# A two-helix minibinder for a cyanobacterial WD40 repeat protein

A tryptophan is the most distinctive residue at the site we are exploring, set among strands rich in serine, cysteine and aliphatic side chains. Our target is a WD40 repeat domain-containing protein from Cyanobacteriota, possibly just one domain of it. Every structure and binding outcome here is computed rather than measured.

The target sequence: MKCSLASGCLDSSIWLWDMQEYTCLKVLQGHTSGIWSVAFSPILPNLSCLLGVEGFLLASGSDDQTIRLWDVRDGKCLKVLHGHTSRVCSVCFSPDGLTLISCSQDETIRLWDVRTGECIRILRGDRLYEGMNITGAIGLTEAQKTTLLALGAVEN

The starting binder, 78 residues long: AIEELLPLMFLVTYEAKNALREFFEEYNKIINDDDDDDDDEKERELRRLFREFRKKLKEFEEKREKYEIEFKRRKRRA

Backbone model:
Amino acid sequence: MKCSLASGCLDSSIWLWDMQEYTCLKVLQGHTSGIWSVAFSPILPNLSCLLGVEGFLLASGSDDQTIRLWDVRDGKCLKVLHGHTSRVCSVCFSPDGLTLISCSQDETIRLWDVRTGECIRILRGDRLYEGMNITGAIGLTEAQKTTLLALGAVEN
Amino acid sequence: AIEELLPLMFLVTYEAKNALREFFEEYNKIINDDDDDDDDEKERELRRLFREFRKKLKEFEEKREKYEIEFKRRKRRA
Repeated sequence: MKCSLASGCLDSSIWLWDMQEYTCLKVLQGHTSGIWSVAFSPILPNLSCLLGVEGFLLASGSDDQTIRLWDVRDGKCLKVLHGHTSRVCSVCFSPDGLTLISCSQDETIRLWDVRTGECIRILRGDRLYEGMNITGAIGLTEAQKTTLLALGAVEN
Repeated sequence: AIEELLPLMFLVTYEAKNALREFFEEYNKIINDDDDDDDDEKERELRRLFREFRKKLKEFEEKREKYEIEFKRRKRRA
């Protein structure tokens, strides 16, 4: 149940290590480019059944633009999370283990439901107002309108 | 060899994960504030939070790239 990560810049694999014996337990294969981040789920094994999530999860983020969720016991890839359009730089679990958080060179941070693998939310610093309709809004200067449109607002 | 670099690479990714967790916690605090008078302030706080996080992320990426260059150099010599 211990893990050390070998960088996947050489072969895109994740190496799981026994830190008591300093031996390699498994090699997780599936990513097609380098691995930038791994995270273990904080969910204790005795709680996984009650919460409906796997208790032995590892998440990995890669240059191949995907996140993978793995069962560290058998090395099986449980889910591949698509959505990022560039390197996934880091992944981490929320303290309750039900949400995975990822950041990418695509300048977004994404929140994922660990149980379903679905992207719940996309956070973009440059599009804070994505989808806001400002058609006919009163009191906006042209500079303010231009700023809102650049941040994701729309006009019909 | 490779074993010497693994702890350093792990440490850098651990630091990046902590920064991402802290970002998420601060983001939730800003979004869940129900004060309607603060909409412009929320936008400024969110922009600053993203900018600061992106800066930290770039620092972590630069550290990781340095270790990868050293990793490749040591593998060639082994």

Each candidate is built on the baseline, the best design so far. Replaced residues always belong to the binder, and the residues they touch to the target.

## 1. F53D+R54F+R64Y

We begin with F53D+R54F+R64Y in helix 2. The starting design has no reliable pose, so we cannot say what these positions touch. Relative to the baseline, the replacements weaken the predicted association. The candidate cannot be placed confidently either, leaving no contacts to explain why.

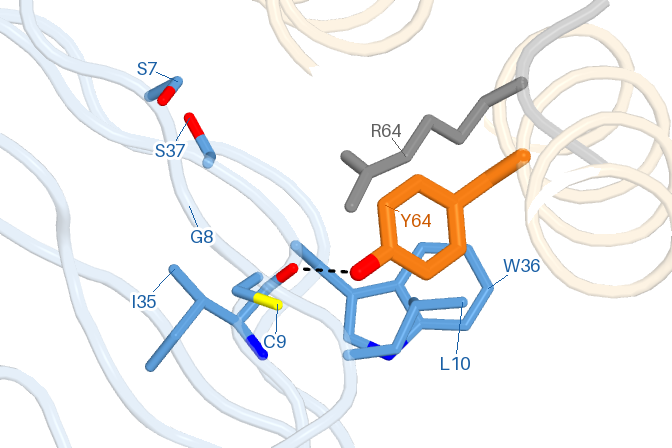
R64Y near target Leu10, Ile35 and Trp36, with the old side chain gray, the new one orange and target residues blue. Only one of the repeated predictions is pictured each time, with dashes for its possible hydrogen bonds; the text follows the consensus of the predictions, so the two can differ.

## 2. K17L+R64V+E65W

K17L+R64V+E65W turns three charged residues, none with known partners, into hydrophobic ones across both helices. Here the replacements lower predicted binding. The added hydrophobic surface brings no settled pose.

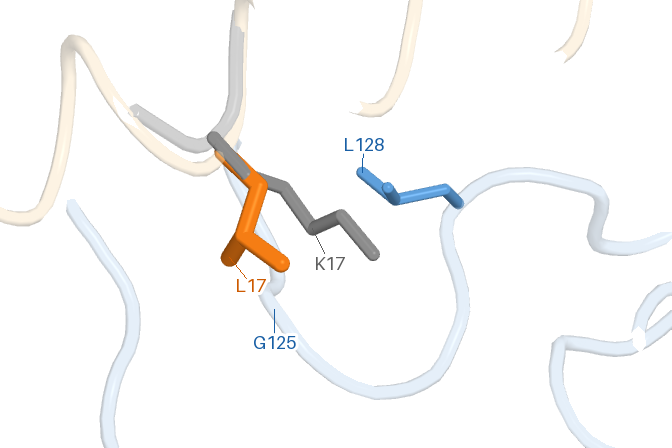
K17L near target Gly125 and Leu128, with the old binder laid onto the new pose.

## 3. F24L+R54Q

F24L+R54Q removes a ring from helix 1 and a charge from helix 2, again without known contacts. Our calculations indicate that the pair disfavors complex formation. The pose remains uncertain, and the starting design is still our baseline.

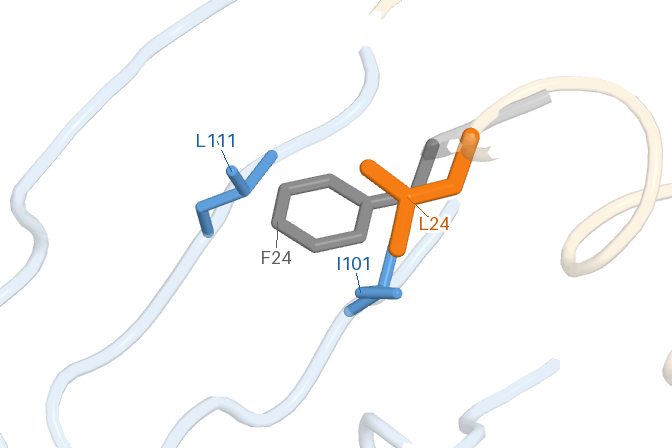
F24L beside target Ile101 and Leu111.

## 4. A16M

A16M lengthens a small helix 1 side chain with no assignable partner. If it is made, the binder is predicted to bind far better. A confident pose appears, with Met16 against target Ser90. Methionine is long and flexible, and plausibly fills space that alanine leaves empty. This becomes the baseline.

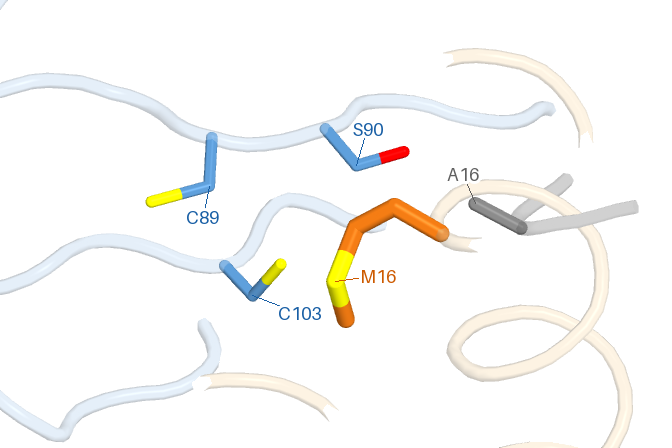
A16M beside target Cys89, Ser90 and Cys103.

## 5. F10L+F24M+F53I

F10L+F24M+F53I removes three rings: Phe10 rests on Ser7, Phe24 on Ile101 and Leu111, and Phe53 on Cys103 and Ile109. Relative to the baseline, the modelled association is greatly weakened. The confident pose is gone. Broad rings may cover these strands better than aliphatic chains, though we cannot tell which loss matters.

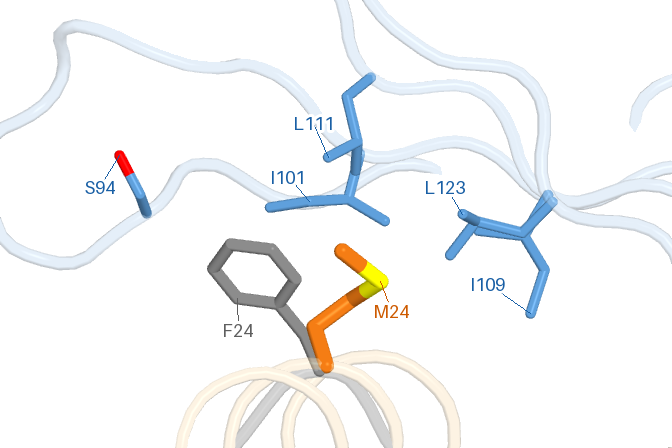
F24M near target Ile101 and Leu111, with the candidate laid onto the earlier pose.

## 6. F23M+E68L

In F23M+E68L, the old Phe23 packs against Ile109 and Leu123, while Glu68 lies near the like-charged Asp63. Here predicted binding falls sharply, and no dependable pose survives. Removing a repulsion should be harmless, so the lost ring is the likelier cause, but neither replacement is tested alone.

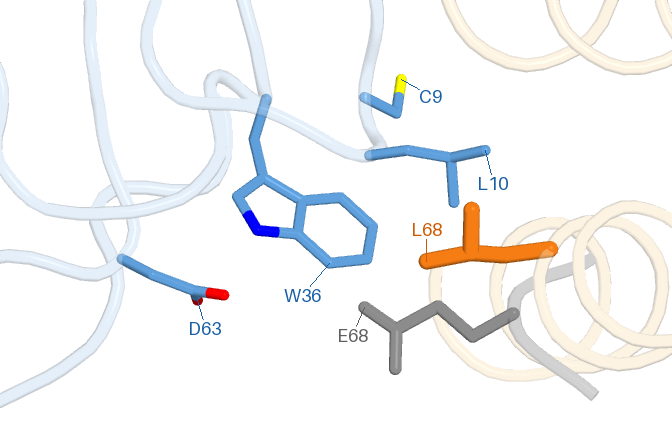
E68L near target Leu10, Trp36 and Asp63.

## 7. K17R+L20Q+Y27K

Next comes K17R+L20Q+Y27K. Lys17 hydrogen-bonds to the Val38 backbone, Leu20 nestles among Ser90 to Cys92, Ile101 to Cys103 and Ile109, and Tyr27 hydrogen-bonds to Arg121 while touching Leu123. Our calculations indicate that the set strongly disfavors complex formation. The binder loses its placement. A polar amide in a largely nonpolar pocket, or a lysine facing arginine, could each be costly.

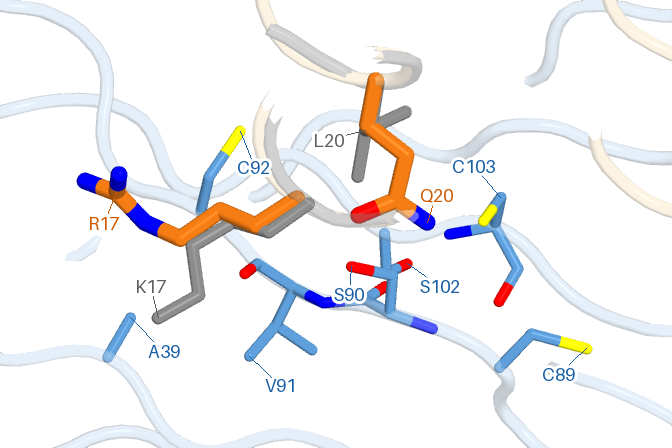
L20Q and K17R near target Ala39, Ser90, Cys92 and Cys103, with the candidate laid onto the earlier pose.

## 8. K17A+F50L+R64F

K17A+F50L+R64F alters Lys17, bonded to the Val38 backbone; Phe50, lying across Ile109, Leu123 to Gly125 and Leu128; and Arg64, against Trp36 and the like-charged Arg87. If these replacements are made, we expect much worse binding. No trustworthy pose remains. Alanine cannot supply lysine's hydrogen bond, but the blame cannot be apportioned.

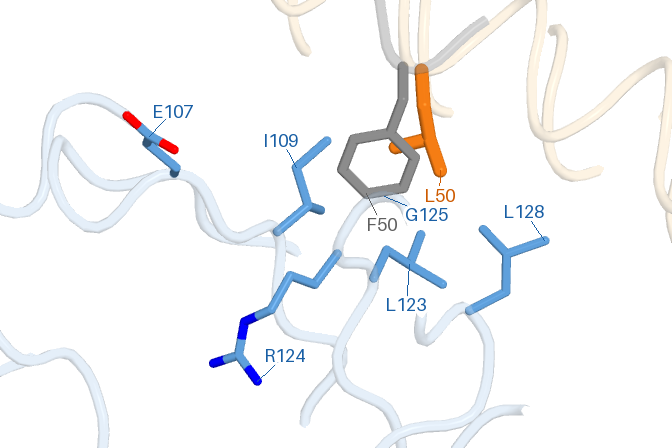
F50L beside target Ile109, Leu123, Arg124 and Gly125.

## 9. K17W+L20V

K17W+L20V enlarges the partner of the Val38 backbone and shortens the leucine seated between the strands. Relative to the baseline, the predicted association is far weaker, with no reliable pose. Tryptophan may crowd its neighbors, or valine, a poorer helix former, may fall short of the pocket floor. Our baseline still carries only A16M.

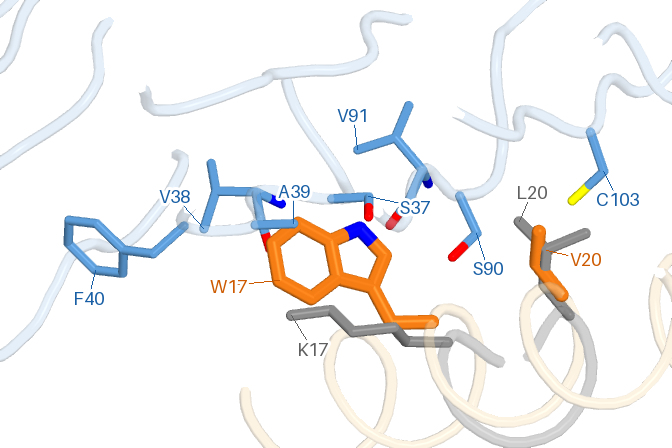
L20V and K17W near target Val38, Ser90 and Cys103, with the candidate laid onto the earlier pose.

## 10. T13S+F24Y+R47Q

In T13S+F24Y+R47Q, the old Thr13 leans on Trp36, Phe24 covers Ile101 and Leu111, and Arg47 grazes Gly125, Leu128 and Leu151. Here the replacements raise predicted binding. Ser13 hydrogen-bonds to the Trp36 backbone, Tyr24 keeps the ring's contacts and adds Ser94, and Gln47 only brushes the loop. Adding polar contacts while preserving packing may explain the gain, though the credit is shared. All three enter the baseline.

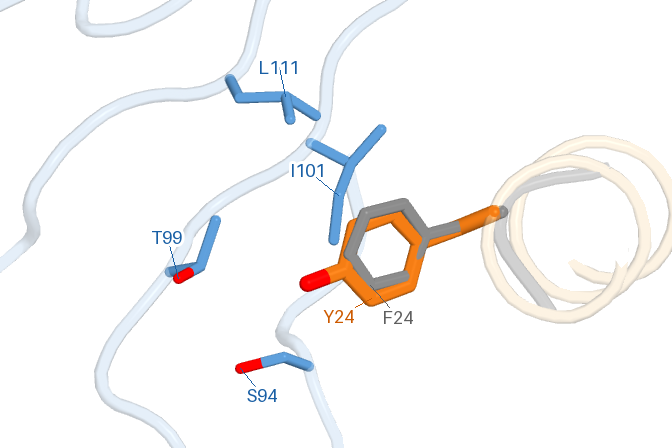
F24Y beside target Ser94, Ile101 and Leu111.

## 11. K17H

K17H changes a lysine that bonds to the Val38 backbone and, through its own backbone, to Ser90. Our calculations indicate a roughly neutral effect on complex formation. His17 bonds to the Val91 backbone instead and packs against Cys92, so one polar attachment apparently substitutes for another. We keep lysine.

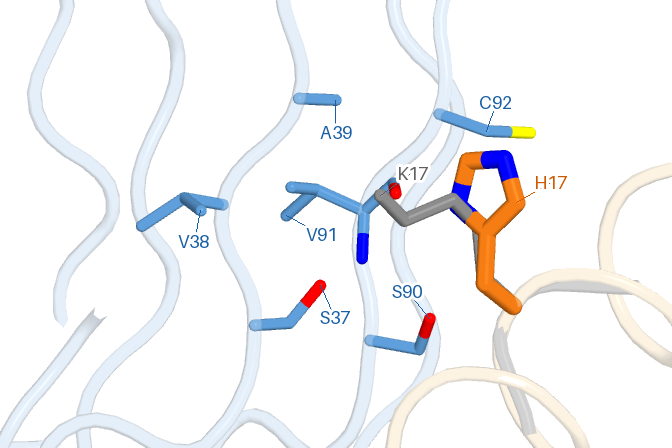
K17H beside target Val38, Ser90, Val91 and Cys92.

## 12. L20Y

L20Y changes only the leucine enclosed by Ser90 to Cys92, Ile101 to Cys103 and Ile109. If it is made, the binder is expected to bind far worse. The pose is no longer credible. Together with the glutamine and valine candidates, which carried other replacements, this suggests a pocket closely matched to leucine's shape and nonpolar character.

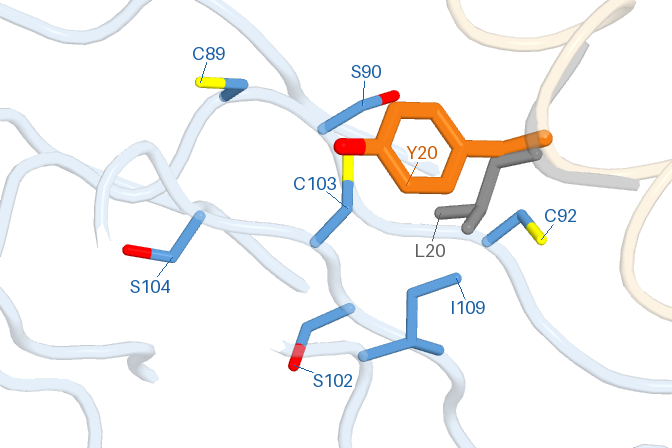
L20Y near target Ser90, Cys92, Cys103 and Ile109, with the candidate laid onto the earlier pose.

## 13. F10Q+F50L

F10Q+F50L replaces Phe10, now just skimming Leu5 to Ser7, and Phe50, which covers Ile109 and Leu123 to Gly125. Relative to the baseline, the pair strengthens the modelled association. Gln10 grazes Ser7 and Leu50 keeps Leu123. Elsewhere, binder Met16 gains Trp36 and Cys89 as binder Phe60 loses them, Lys17 reaches Cys92, and Glu61 leaves Gln105.

The binder may be reseating in favor of helix 1. F50L also appeared in candidate 8, so its companions or context probably mattered there. Both replacements join the baseline.

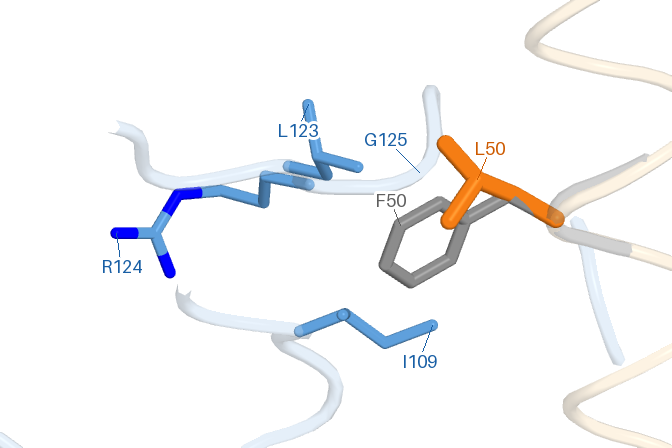
F50L near target Ile109 and Leu123, with the old binder laid onto the new pose.

## 14. L46V

L46V trims a residue in faint contact with Arg121 and Leu123. Here predicted binding holds steady. Val46 has no lasting partner. Binder Leu50 gains Ile109 and Lys72 gains Leu10, while Tyr27 loses Leu111. Position 46 seems peripheral, and the baseline stands.

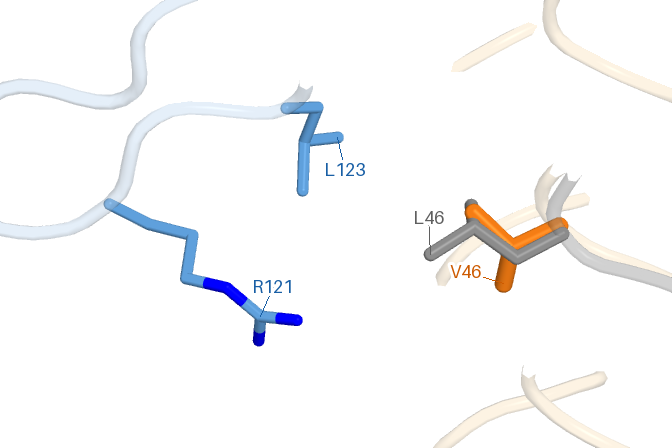
L46V near target Arg121 and Leu123.

## 15. L46V+R64F+E68R

L46V+R64F+E68R repeats that trim and changes Glu68, which touches Leu10, and Arg64, which packs on Trp36 and bonds to the backbones of Cys9, Ile35 and Trp36. Our calculations indicate little effect on complex formation. Phe64 rests on Cys9 and Trp36. Arg68 meets Trp36 and forms a salt bridge with Asp63, but approaches Arg87. These gains and losses may cancel, and nothing is carried forward.

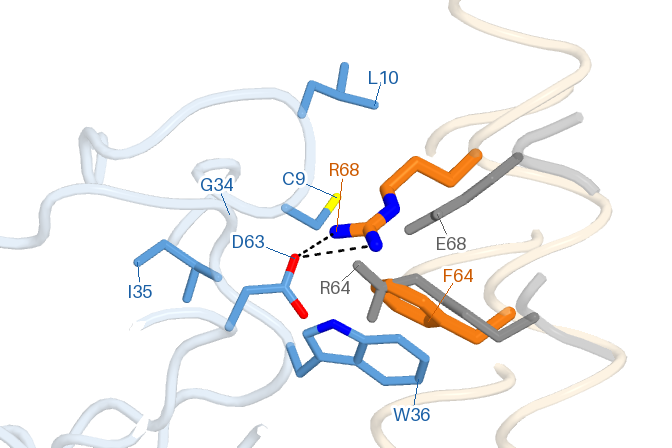
E68R and R64F near target Cys9, Trp36 and Asp63.

## 16. K55Y

K55Y replaces a lysine that scarcely reaches Thr146. If it is made, the binder is predicted to bind about equally well. Tyr55 finds no stable partner, so its ring presumably has nothing to contribute. Lysine stays.

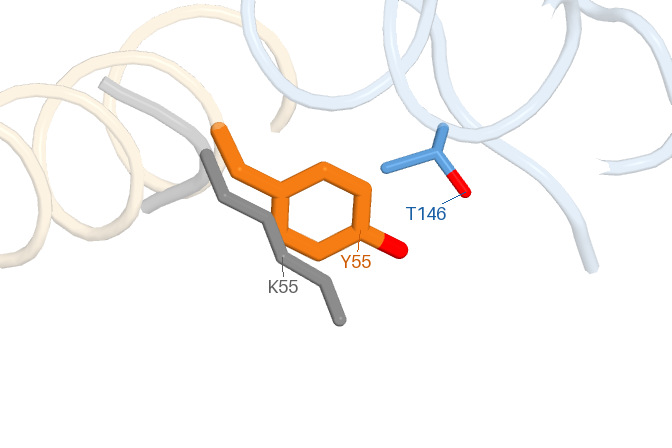
K55Y near target Thr146.

## 17. Y27F

Y27F removes the hydroxyl from a tyrosine that covers Leu111 and Leu123 and hydrogen-bonds to Arg121. Relative to the baseline, the predicted association is essentially unaltered. Phe27 packs against the same residues, suggesting that the ring matters more than the bond. We retain tyrosine.

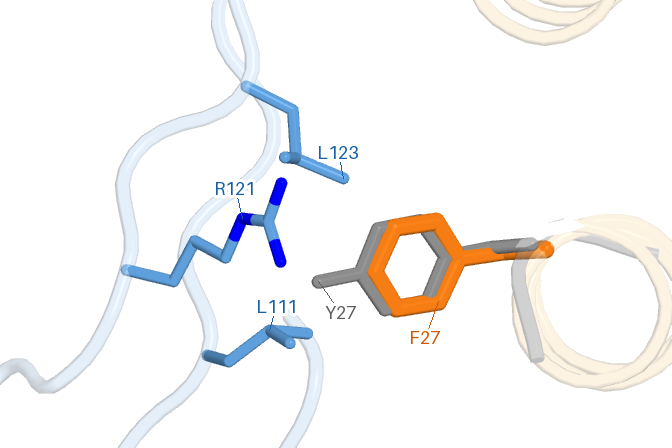
Y27F beside target Leu111, Arg121 and Leu123.

## 18. Q10S+E61R

Q10S+E61R changes Gln10, lightly touching Ser7, and Glu61, which pairs with Arg87 and rests on Cys89. Here modelled binding stays level. Ser10 makes no steady contact, while Arg61 settles against Trp36 and Gln105, perhaps offsetting the lost salt bridge. Neither is adopted.

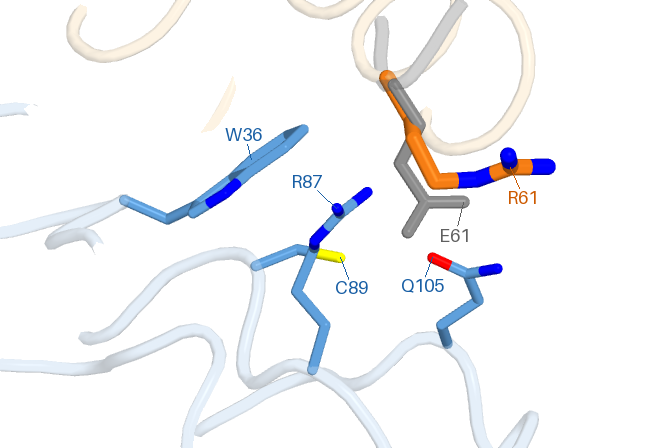
E61R near target Trp36, Arg87, Cys89 and Gln105.

## 19. E61A

E61A cuts back the same glutamate beside Arg87 and Cys89. Our calculations indicate that it is about neutral toward complex formation. Ala61 touches Trp36, binder Glu65 gains a hydrogen bond to Gln105, and Met16 loses Ser90. Since both arginine and alanine are tolerated, this salt bridge looks dispensable. The baseline is unchanged.

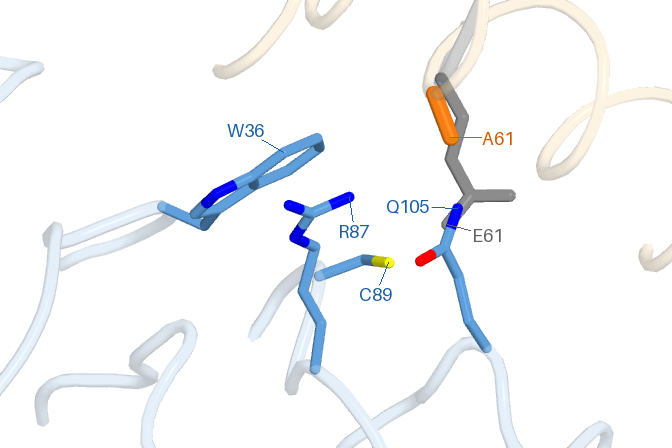
E61A near target Trp36, Arg87 and Cys89.

## What this target wants from a binder

The best design is candidate 13, carrying F10Q+T13S+A16M+F24Y+R47Q+F50L. It has a confident modelled interface and is predicted to bind far better than the start.

Its sequence: AIEELLPLMQLVSYEMKNALREFYEEYNKIINDDDDDDDDEKERELQRLLREFRKKLKEFEEKREKYEIEFKRRKRRA

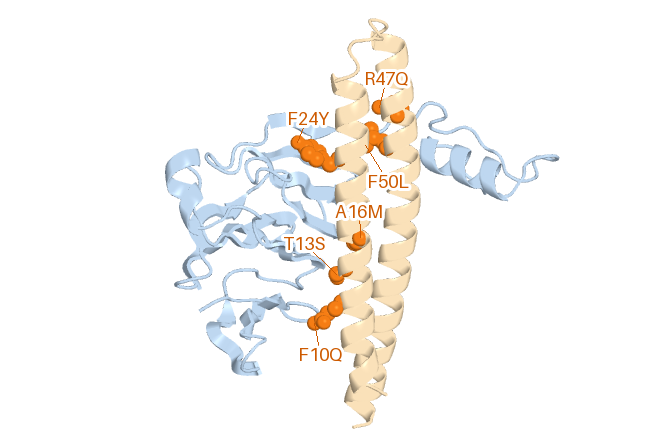
The final complex, with the target pale blue, the binder pale orange and side chains that differ from the start as orange spheres.

The predictions favor a nonpolar core on helix 1: methionine at binder position 16, against target Trp36, Cys89 and Ser90, and leucine at 20, in the pocket between the strands. These have the clearest support from single replacements. Rings at binder positions 23, 24, 27 and 53 cover target Ile101, Cys103, Ile109, Leu111 and Leu123, with leucines at 50 and 57 alongside.

Around that core, the models favor polar side chains that reach the target's backbone: serine at 13, lysine or histidine at 17, and glutamine at 47, which in the final model bonds to Arg124 and Asp126. Binder positions 46, 55 and 61 tolerate the replacements tried, as do 10, 64 and 68 in certain combinations.

The predictions argue against shrinking Met16 to alanine or putting a bulky ring at 20. Less certainly, since these came in groups, they discourage a shorter or polar residue at 20 and stripping rings from the hydrophobic face.